Our target is the toxin RelE from Bacilli, with this sequence: MKKYNFDVYEKENGEAPFLEYLDSLDVKSRAKILRAITIVEDFGVHSPPGYIDHLDDGIYELRVKFSSNIFRCLYFHFSNNKYIITHGFTKKTQKTPSREITKSKEYRKDYLERKGDKDEK

We start from a minibinder of 67 residues: MHELELSDYLPLFRIYDAQMNAHHAVVKEHGGRFSPETVKEVEDIIDGIFEEMLRQLAEIKRAEREQ

This is the structural model for those sequences.
Amino acid sequence: MKKYNFDVYEKENGEAPFLEYLDSLDVKSRAKILRAITIVEDFGVHSPPGYIDHLDDGIYELRVKFSSNIFRCLYFHFSNNKYIITHGFTKKTQKTPSREITKSKEYRKDYLERKGDKDEK
Amino acid sequence: MHELELSDYLPLFRIYDAQMNAHHAVVKEHGGRFSPETVKEVEDIIDGIFEEMLRQLAEIKRAEREQ
Repeated sequence: MKKYNFDVYEKENGEAPFLEYLDSLDVKSRAKILRAITIVEDFGVHSPPGYIDHLDDGIYELRVKFSSNIFRCLYFHFSNNKYIITHGFTKKTQKTPSREITKSKEYRKDYLERKGDKDEK
Repeated sequence: MHELELSDYLPLFRIYDAQMNAHHAVVKEHGGRFSPETVKEVEDIIDGIFEEMLRQLAEIKRAEREQ
């Protein structure tokens, strides 16, 4: 059984920042991110070192290093084994910019205000 | 707005992952006796299948939205 069940944040207008990010990537980068998602879903907190990290106040990062880039997917825990990916971005540096953490928190607030009551099976 | 959902990406990725793993397993089983050119050509084909399946699924979903 999966340790994490990832879902994707959608803005009120139906746009999904993470899906737009995936669509912007070349095939190999996209595949590496999707593979990392499946690994973290299977292993959760026991994922291999370097895949996940806590950034701040319940905002977590899934990291994928590939071809001198670091692909980062920010997410938060919603309930039970459900985790919500807010968005993704690419940086070469090790440190996640504070603006991305702030953006993830803003998306989390929006998610919890609109879709928290509608999160059903 | 977005045409593909994460639930669309993951099954197609699983096909890609299985194909690539099987390819590399066959190459490893034979001690790397396949030419490097052949190994890369098969990898490129597997990459292309994934891209094409994503492209076609996006077109299908776009066509559904237009109806």

The site on RelE is mostly helical. It offers a nonpolar surface that includes Leu19, Leu22, Val27, Ala31 and Leu34, together with the positive charges of Lys28, Arg30 and Arg35. The binder meets it with two helices and an N-terminal loop. All the structures and binding effects we discuss are computed by a prediction model, and none is measured in a laboratory. Each candidate is made from, and compared with, the best design so far, which I call the template.

We begin with asparagine in place of the binder's Tyr9, a first-helix residue that rests against the target's Leu22, Arg30 and Leu34. The candidate is predicted to bind far worse. The model cannot place it reliably, so we have no new contacts to read, but a small polar amide probably cannot cover the surface that the ring does.

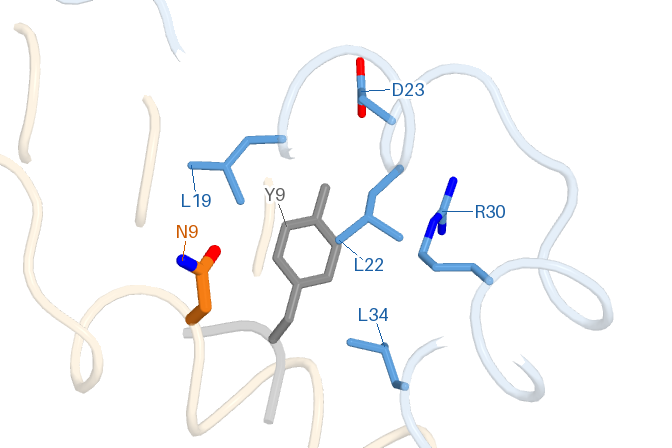
Asparagine (orange) in place of Tyr9 (gray) is overlaid on the template's pose, with the target's Leu19, Leu22, Asp23, Arg30 and Leu34 in blue. Here and below, any dashes link polar atoms that lie close in one sampled model; a bond that most other predictions lack is treated as absent in the text.

Next comes leucine in place of Glu5, a loop residue lying near the like charge of the target's Glu10. This scores level with the template, which we keep. Leucine only grazes the target's Glu10 and Leu19, suggesting that the repulsion matters little and that there is little packing to gain.

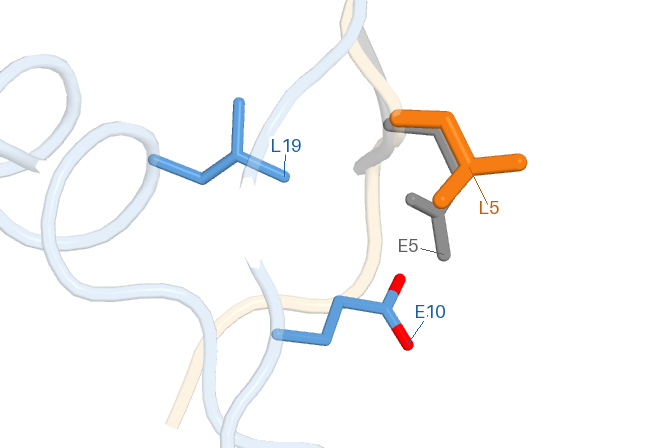
Leucine in place of Glu5 is shown with the target's Glu10 and Leu19.

Now consider serine in place of Tyr9, the ring against the target's Leu22, Arg30 and Leu34. The calculation strongly disfavors it. Again no dependable arrangement emerges, and the shared result with asparagine suggests that this patch needs a large side chain.

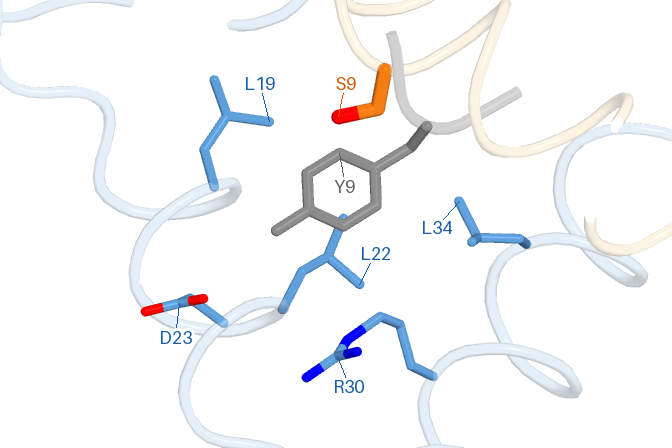
Serine in place of Tyr9 is overlaid on the template's pose, beside the target's Leu22, Arg30 and Leu34.

On the second helix, we try arginine in place of Ala63, which has no lasting contact with RelE. By the model, this candidate is more likely to bind, and it becomes the template. Arginine makes no steady contact either, while the binder's His2 loses its hydrogen bond to the backbone of the target's Gly14 and its packing against Ala16. These contacts do not explain the gain.

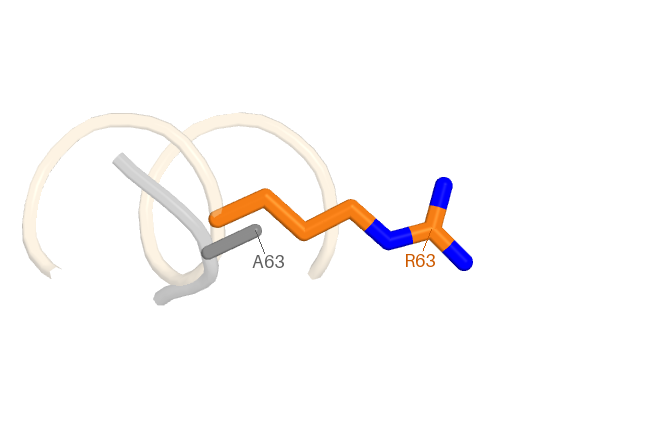
Arginine in place of Ala63 is shown with the old binder overlaid on the new pose and no target residue close enough to draw.

Back on the first helix, we put asparagine in place of Phe13, whose ring lies across the target's Ala31, Leu34, Arg35 and Thr38. The result scores far above the template, and we carry it forward. Asparagine still touches Ala31 and Leu34 and adds a hydrogen bond to the backbone of Ala31, while the binder's Tyr16 gains contact with the target's Val27. In this template, the smaller side chain and its polar anchor may let the helix settle more favorably.

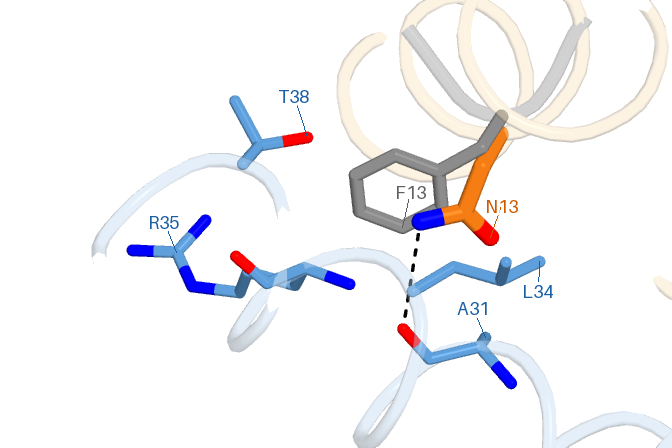
Asparagine in place of Phe13 is shown with the target's Ala31, Leu34, Arg35 and Thr38.

What about asparagine in place of His30, a first-helix residue with no steady partner on RelE? The mutation is predicted to be harmless, with no real gain, and the template stays. Asparagine finds no partner either, which probably accounts for the indifference.

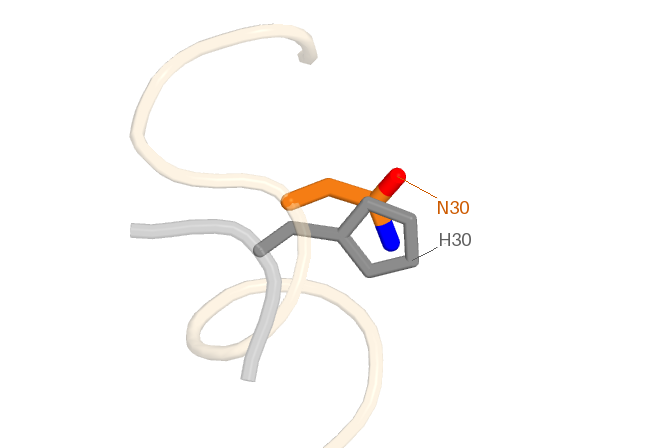
Asparagine in place of His30 appears with no target residue near enough to draw.

Then we have threonine in place of Arg14, which only brushes the target's Thr38 and Asp42 from the first helix. The model makes this candidate far less likely to bind, and finds no convincing placement for it. Such light contacts do not explain so large a loss. Attraction to Asp42 may matter, or the branched threonine may suit the helix poorly.

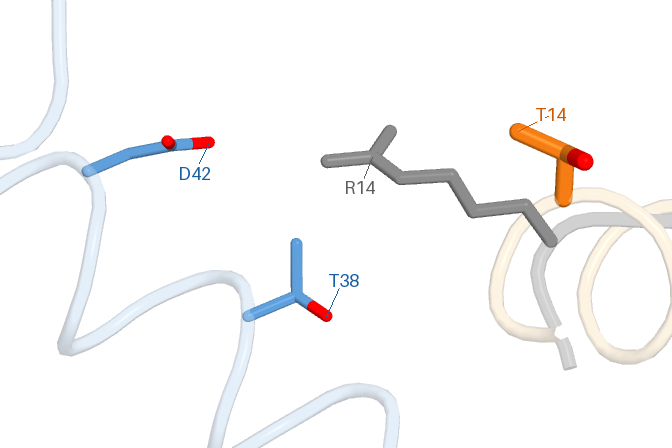
Threonine in place of Arg14 is shown with the target's Thr38 and Asp42.

Another candidate has isoleucine in place of Val42, a second-helix residue without a stable target contact. The calculation is indifferent, so we keep valine. Isoleucine does not engage RelE either, and its extra carbon seems easily accommodated.

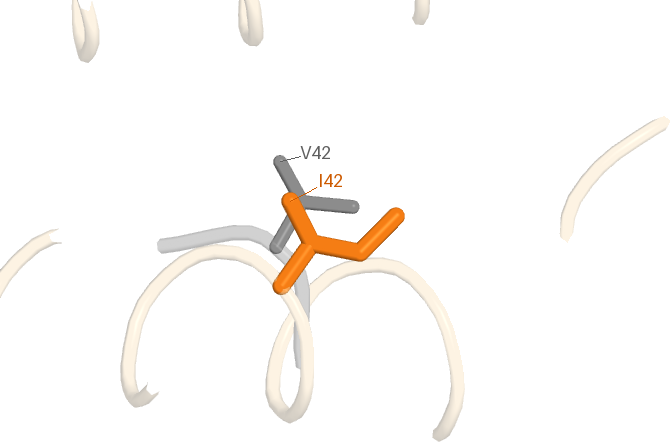
Isoleucine in place of Val42 appears with no target residue within drawing range.

Now three mutations come together: leucine in place of Tyr16, aspartate in place of Glu51 and arginine in place of Leu54. On the first helix, Tyr16 touches the target's Val27 and Ala31. On the second, Glu51 touches Val27 and forms a salt bridge with the target's Arg30, which Leu54 just reaches. The combination is predicted to be very harmful, and no reliable complex emerges. Lost aromatic packing, a shorter acid and a new positive charge near Arg30 could each contribute, but we cannot separate them.

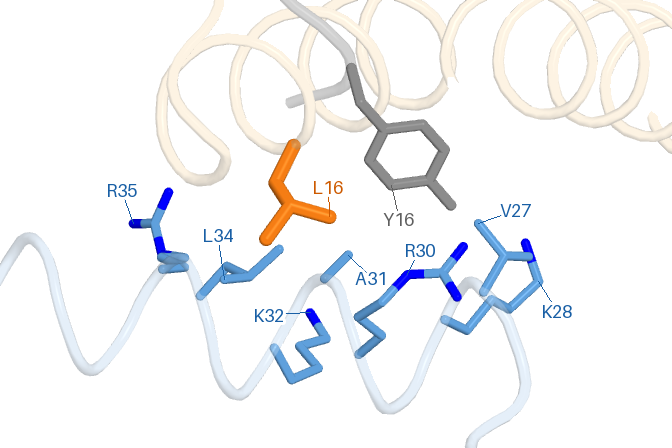
Leucine in place of Tyr16 is overlaid on the template's pose, with target residues including Val27, Lys28, Arg30 and Ala31.

The next set is alanine in place of Pro11 on the first helix, with glutamine in place of Lys40 and alanine in place of Glu64 on the second. None of the old residues holds a contact with RelE. The calculation favors this candidate, and all three mutations enter the template. The new residues make no steady contacts either, but the binder's Tyr9 regains the target's Leu22, and its Phe50 picks up the target's Arg30. Replacing a proline could steady the helix, though no mutation here can be credited alone.

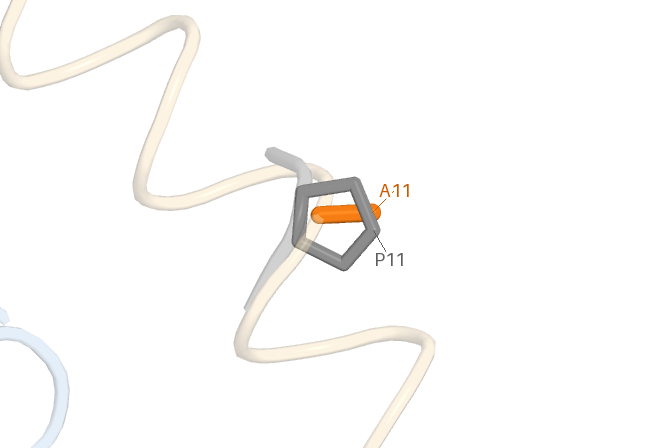
Alanine in place of Pro11 appears with no target residue close enough to show.

We turn to proline in place of Glu51, the acid that lies against the target's Val27 and pairs with Arg30. This candidate is predicted to bind worse. Proline keeps neither contact, and the binder's Tyr9 also loses touch with Arg30. The likely costs are the missing charge pair and a disturbed helix, since proline cannot donate a backbone hydrogen bond.

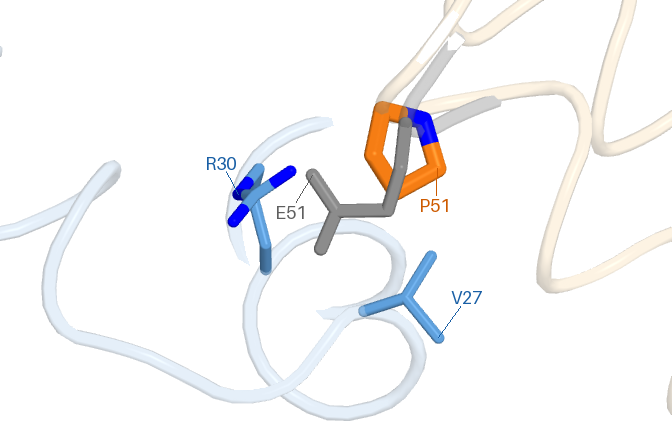
Proline in place of Glu51 is shown with the target's Val27 and Arg30.

Take threonine in place of Met20, a first-helix residue that skims the target's Lys28. It scores about even with the template and is not adopted. Threonine has no lasting contact, and the binder's Glu43 loses its salt bridge to Lys28, so that bridge appears dispensable.

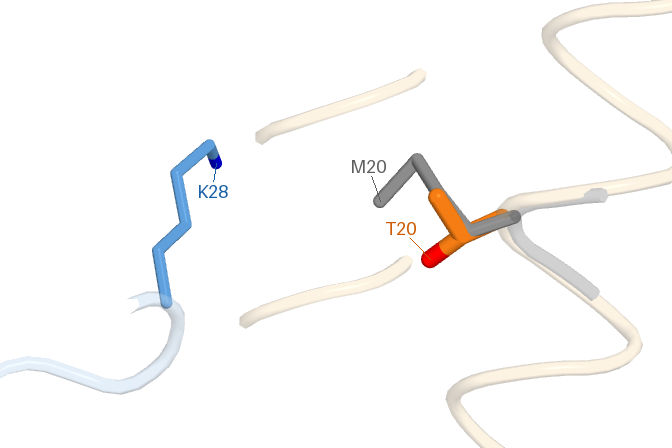
Threonine in place of Met20 is shown with the target's Lys28.

Here we combine phenylalanine in place of Leu4, isoleucine in place of Glu43 and lysine in place of Glu51. Leu4, in the loop, lightly touches the target's Leu19. The two second-helix acids pair with the target's Lys28 and Arg30 respectively, and Glu51 also meets Val27. The candidate scores far below the template. Phenylalanine only grazes Leu19, isoleucine only grazes Lys28, and lysine keeps just the Val27 contact. Losing both salt bridges while bringing a positive charge near Arg30 is a plausible cause, although the mutations are not tested separately.

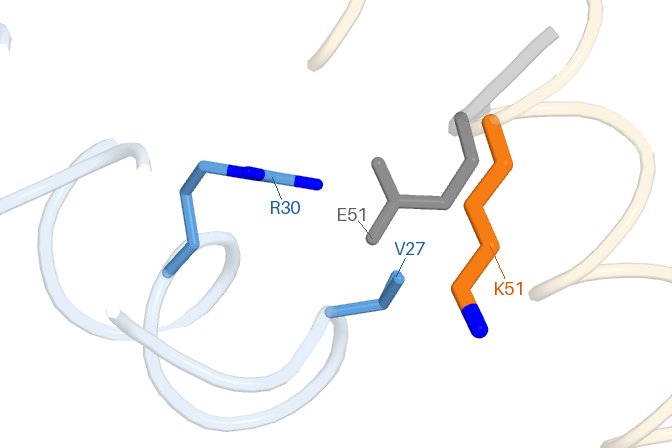
Lysine in place of Glu51 is shown with the target's Val27 and Arg30.

Now we put phenylalanine back in place of Asn13, which touches the target's Ala31 and Leu34 and hydrogen bonds to the Ala31 backbone. The reversal is predicted to be harmless, and the template keeps asparagine. The ring again spans Ala31, Leu34, Arg35 and Thr38, while the binder's Tyr9 loses the target's Arg30. Asparagine's large earlier advantage therefore seems to depend on the surrounding sequence, which has since changed at positions 11, 40 and 64.

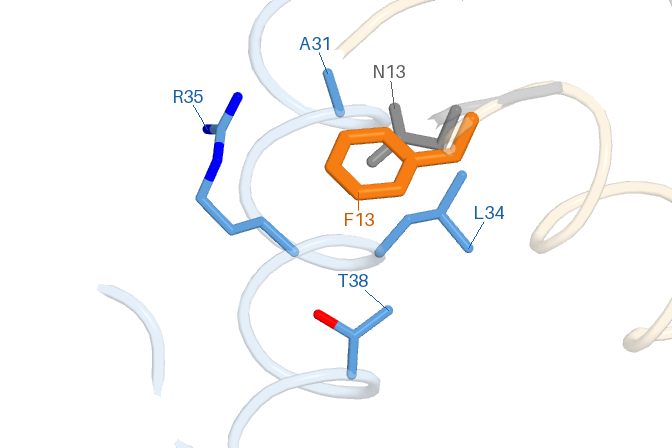
Phenylalanine in place of Asn13 is shown with the target's Ala31, Leu34, Arg35 and Thr38.

We can also join phenylalanine in place of Asn13 with glutamate in place of Asp17 and phenylalanine in place of His23, all on the first helix. Asn13 meets the target's Ala31 and Leu34, Asp17 pairs with its Arg35, and His23 has no steady partner. By the model, binding is about as likely as before, and the template stands. Phe13 covers Ala31, Leu34 and Arg35, Glu17 keeps the salt bridge, and Phe23 stays unengaged. Elsewhere in the binder, Phe50 gains the target's Leu34, Tyr9 loses Arg30, and Glu43 loses its bridge to Lys28. These gains and losses may roughly cancel.

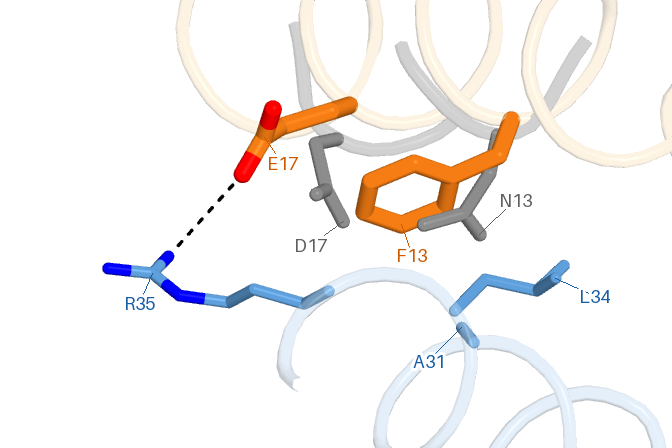
Phenylalanine in place of Asn13 and glutamate in place of Asp17 are shown with the target's Ala31, Leu34 and Arg35.

Consider leucine in place of Tyr9, tyrosine in place of Phe50 and aspartate in place of Glu51. In this template, Tyr9 lies against the target's Leu19, Leu22, Arg30 and Leu34 and hydrogen bonds to Asp23. From the second helix, Phe50 and Glu51 both meet the target's Val27 and Arg30. This candidate is disfavored by the calculation. Leucine retains only Leu34, tyrosine only Val27, and aspartate only the salt bridge to Arg30. Thinner packing is the likely reason, though we cannot assign it to one mutation.

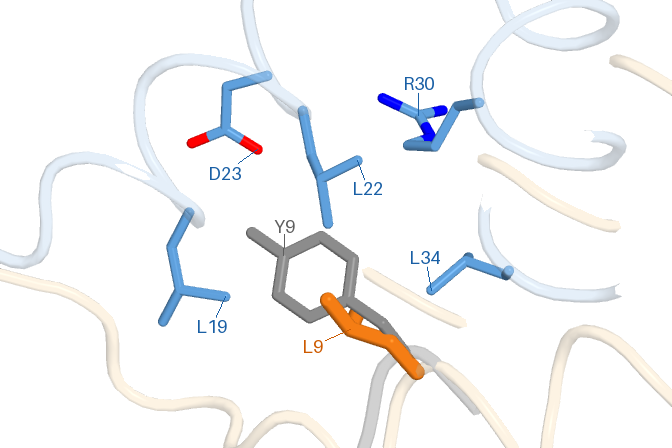
Leucine in place of Tyr9 is shown with the target's Leu19, Leu22, Asp23, Arg30 and Leu34.

The best design overall thus carries Ala11, Asn13, Gln40, Arg63 and Ala64. It is predicted to bind far better than the starting design, and the model is confident of its interface.

Here is its sequence: MHELELSDYLALNRIYDAQMNAHHAVVKEHGGRFSPETVQEVEDIIDGIFEEMLRQLAEIKRRAREQ

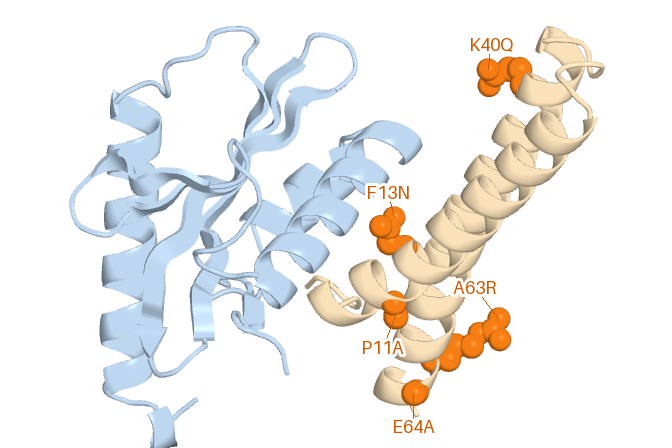
The whole final complex shows the target in pale blue and the binder in pale orange, with side chains that differ from the start as orange spheres.

So what does RelE want from a binder? The predictions favor nonpolar cover over its helical surface. The clearest case is tyrosine at binder position 9, with its ring against the target's leucines and a hydrogen bond to Asp23. In the best model, the binder's Tyr16 and Phe50 cover the area around the target's Val27, although neither is varied alone. Its Leu6 and Leu10, never varied, extend that cover to the target's Phe6, Val8, Leu34 and Ile37. At binder position 13, asparagine is favored in one background and ties with phenylalanine in another.

The predictions also favor acids facing the target's positive charges, particularly the binder's Glu51 opposite Arg30. Binder position 17 reaches Arg35 with either acid, and Asp47 pairs with Lys28, where the additional bridge from Glu43 looks optional. The calculations argue against small polar residues at binder position 9, proline at 51, threonine in place of Arg14, and combinations that thin the aromatic packing or put positive charge near the target's Arg30. They also favor keeping Ala11, Gln40, Arg63 and Ala64 together, a reminder that residues with no steady target contact can still shift predicted binding.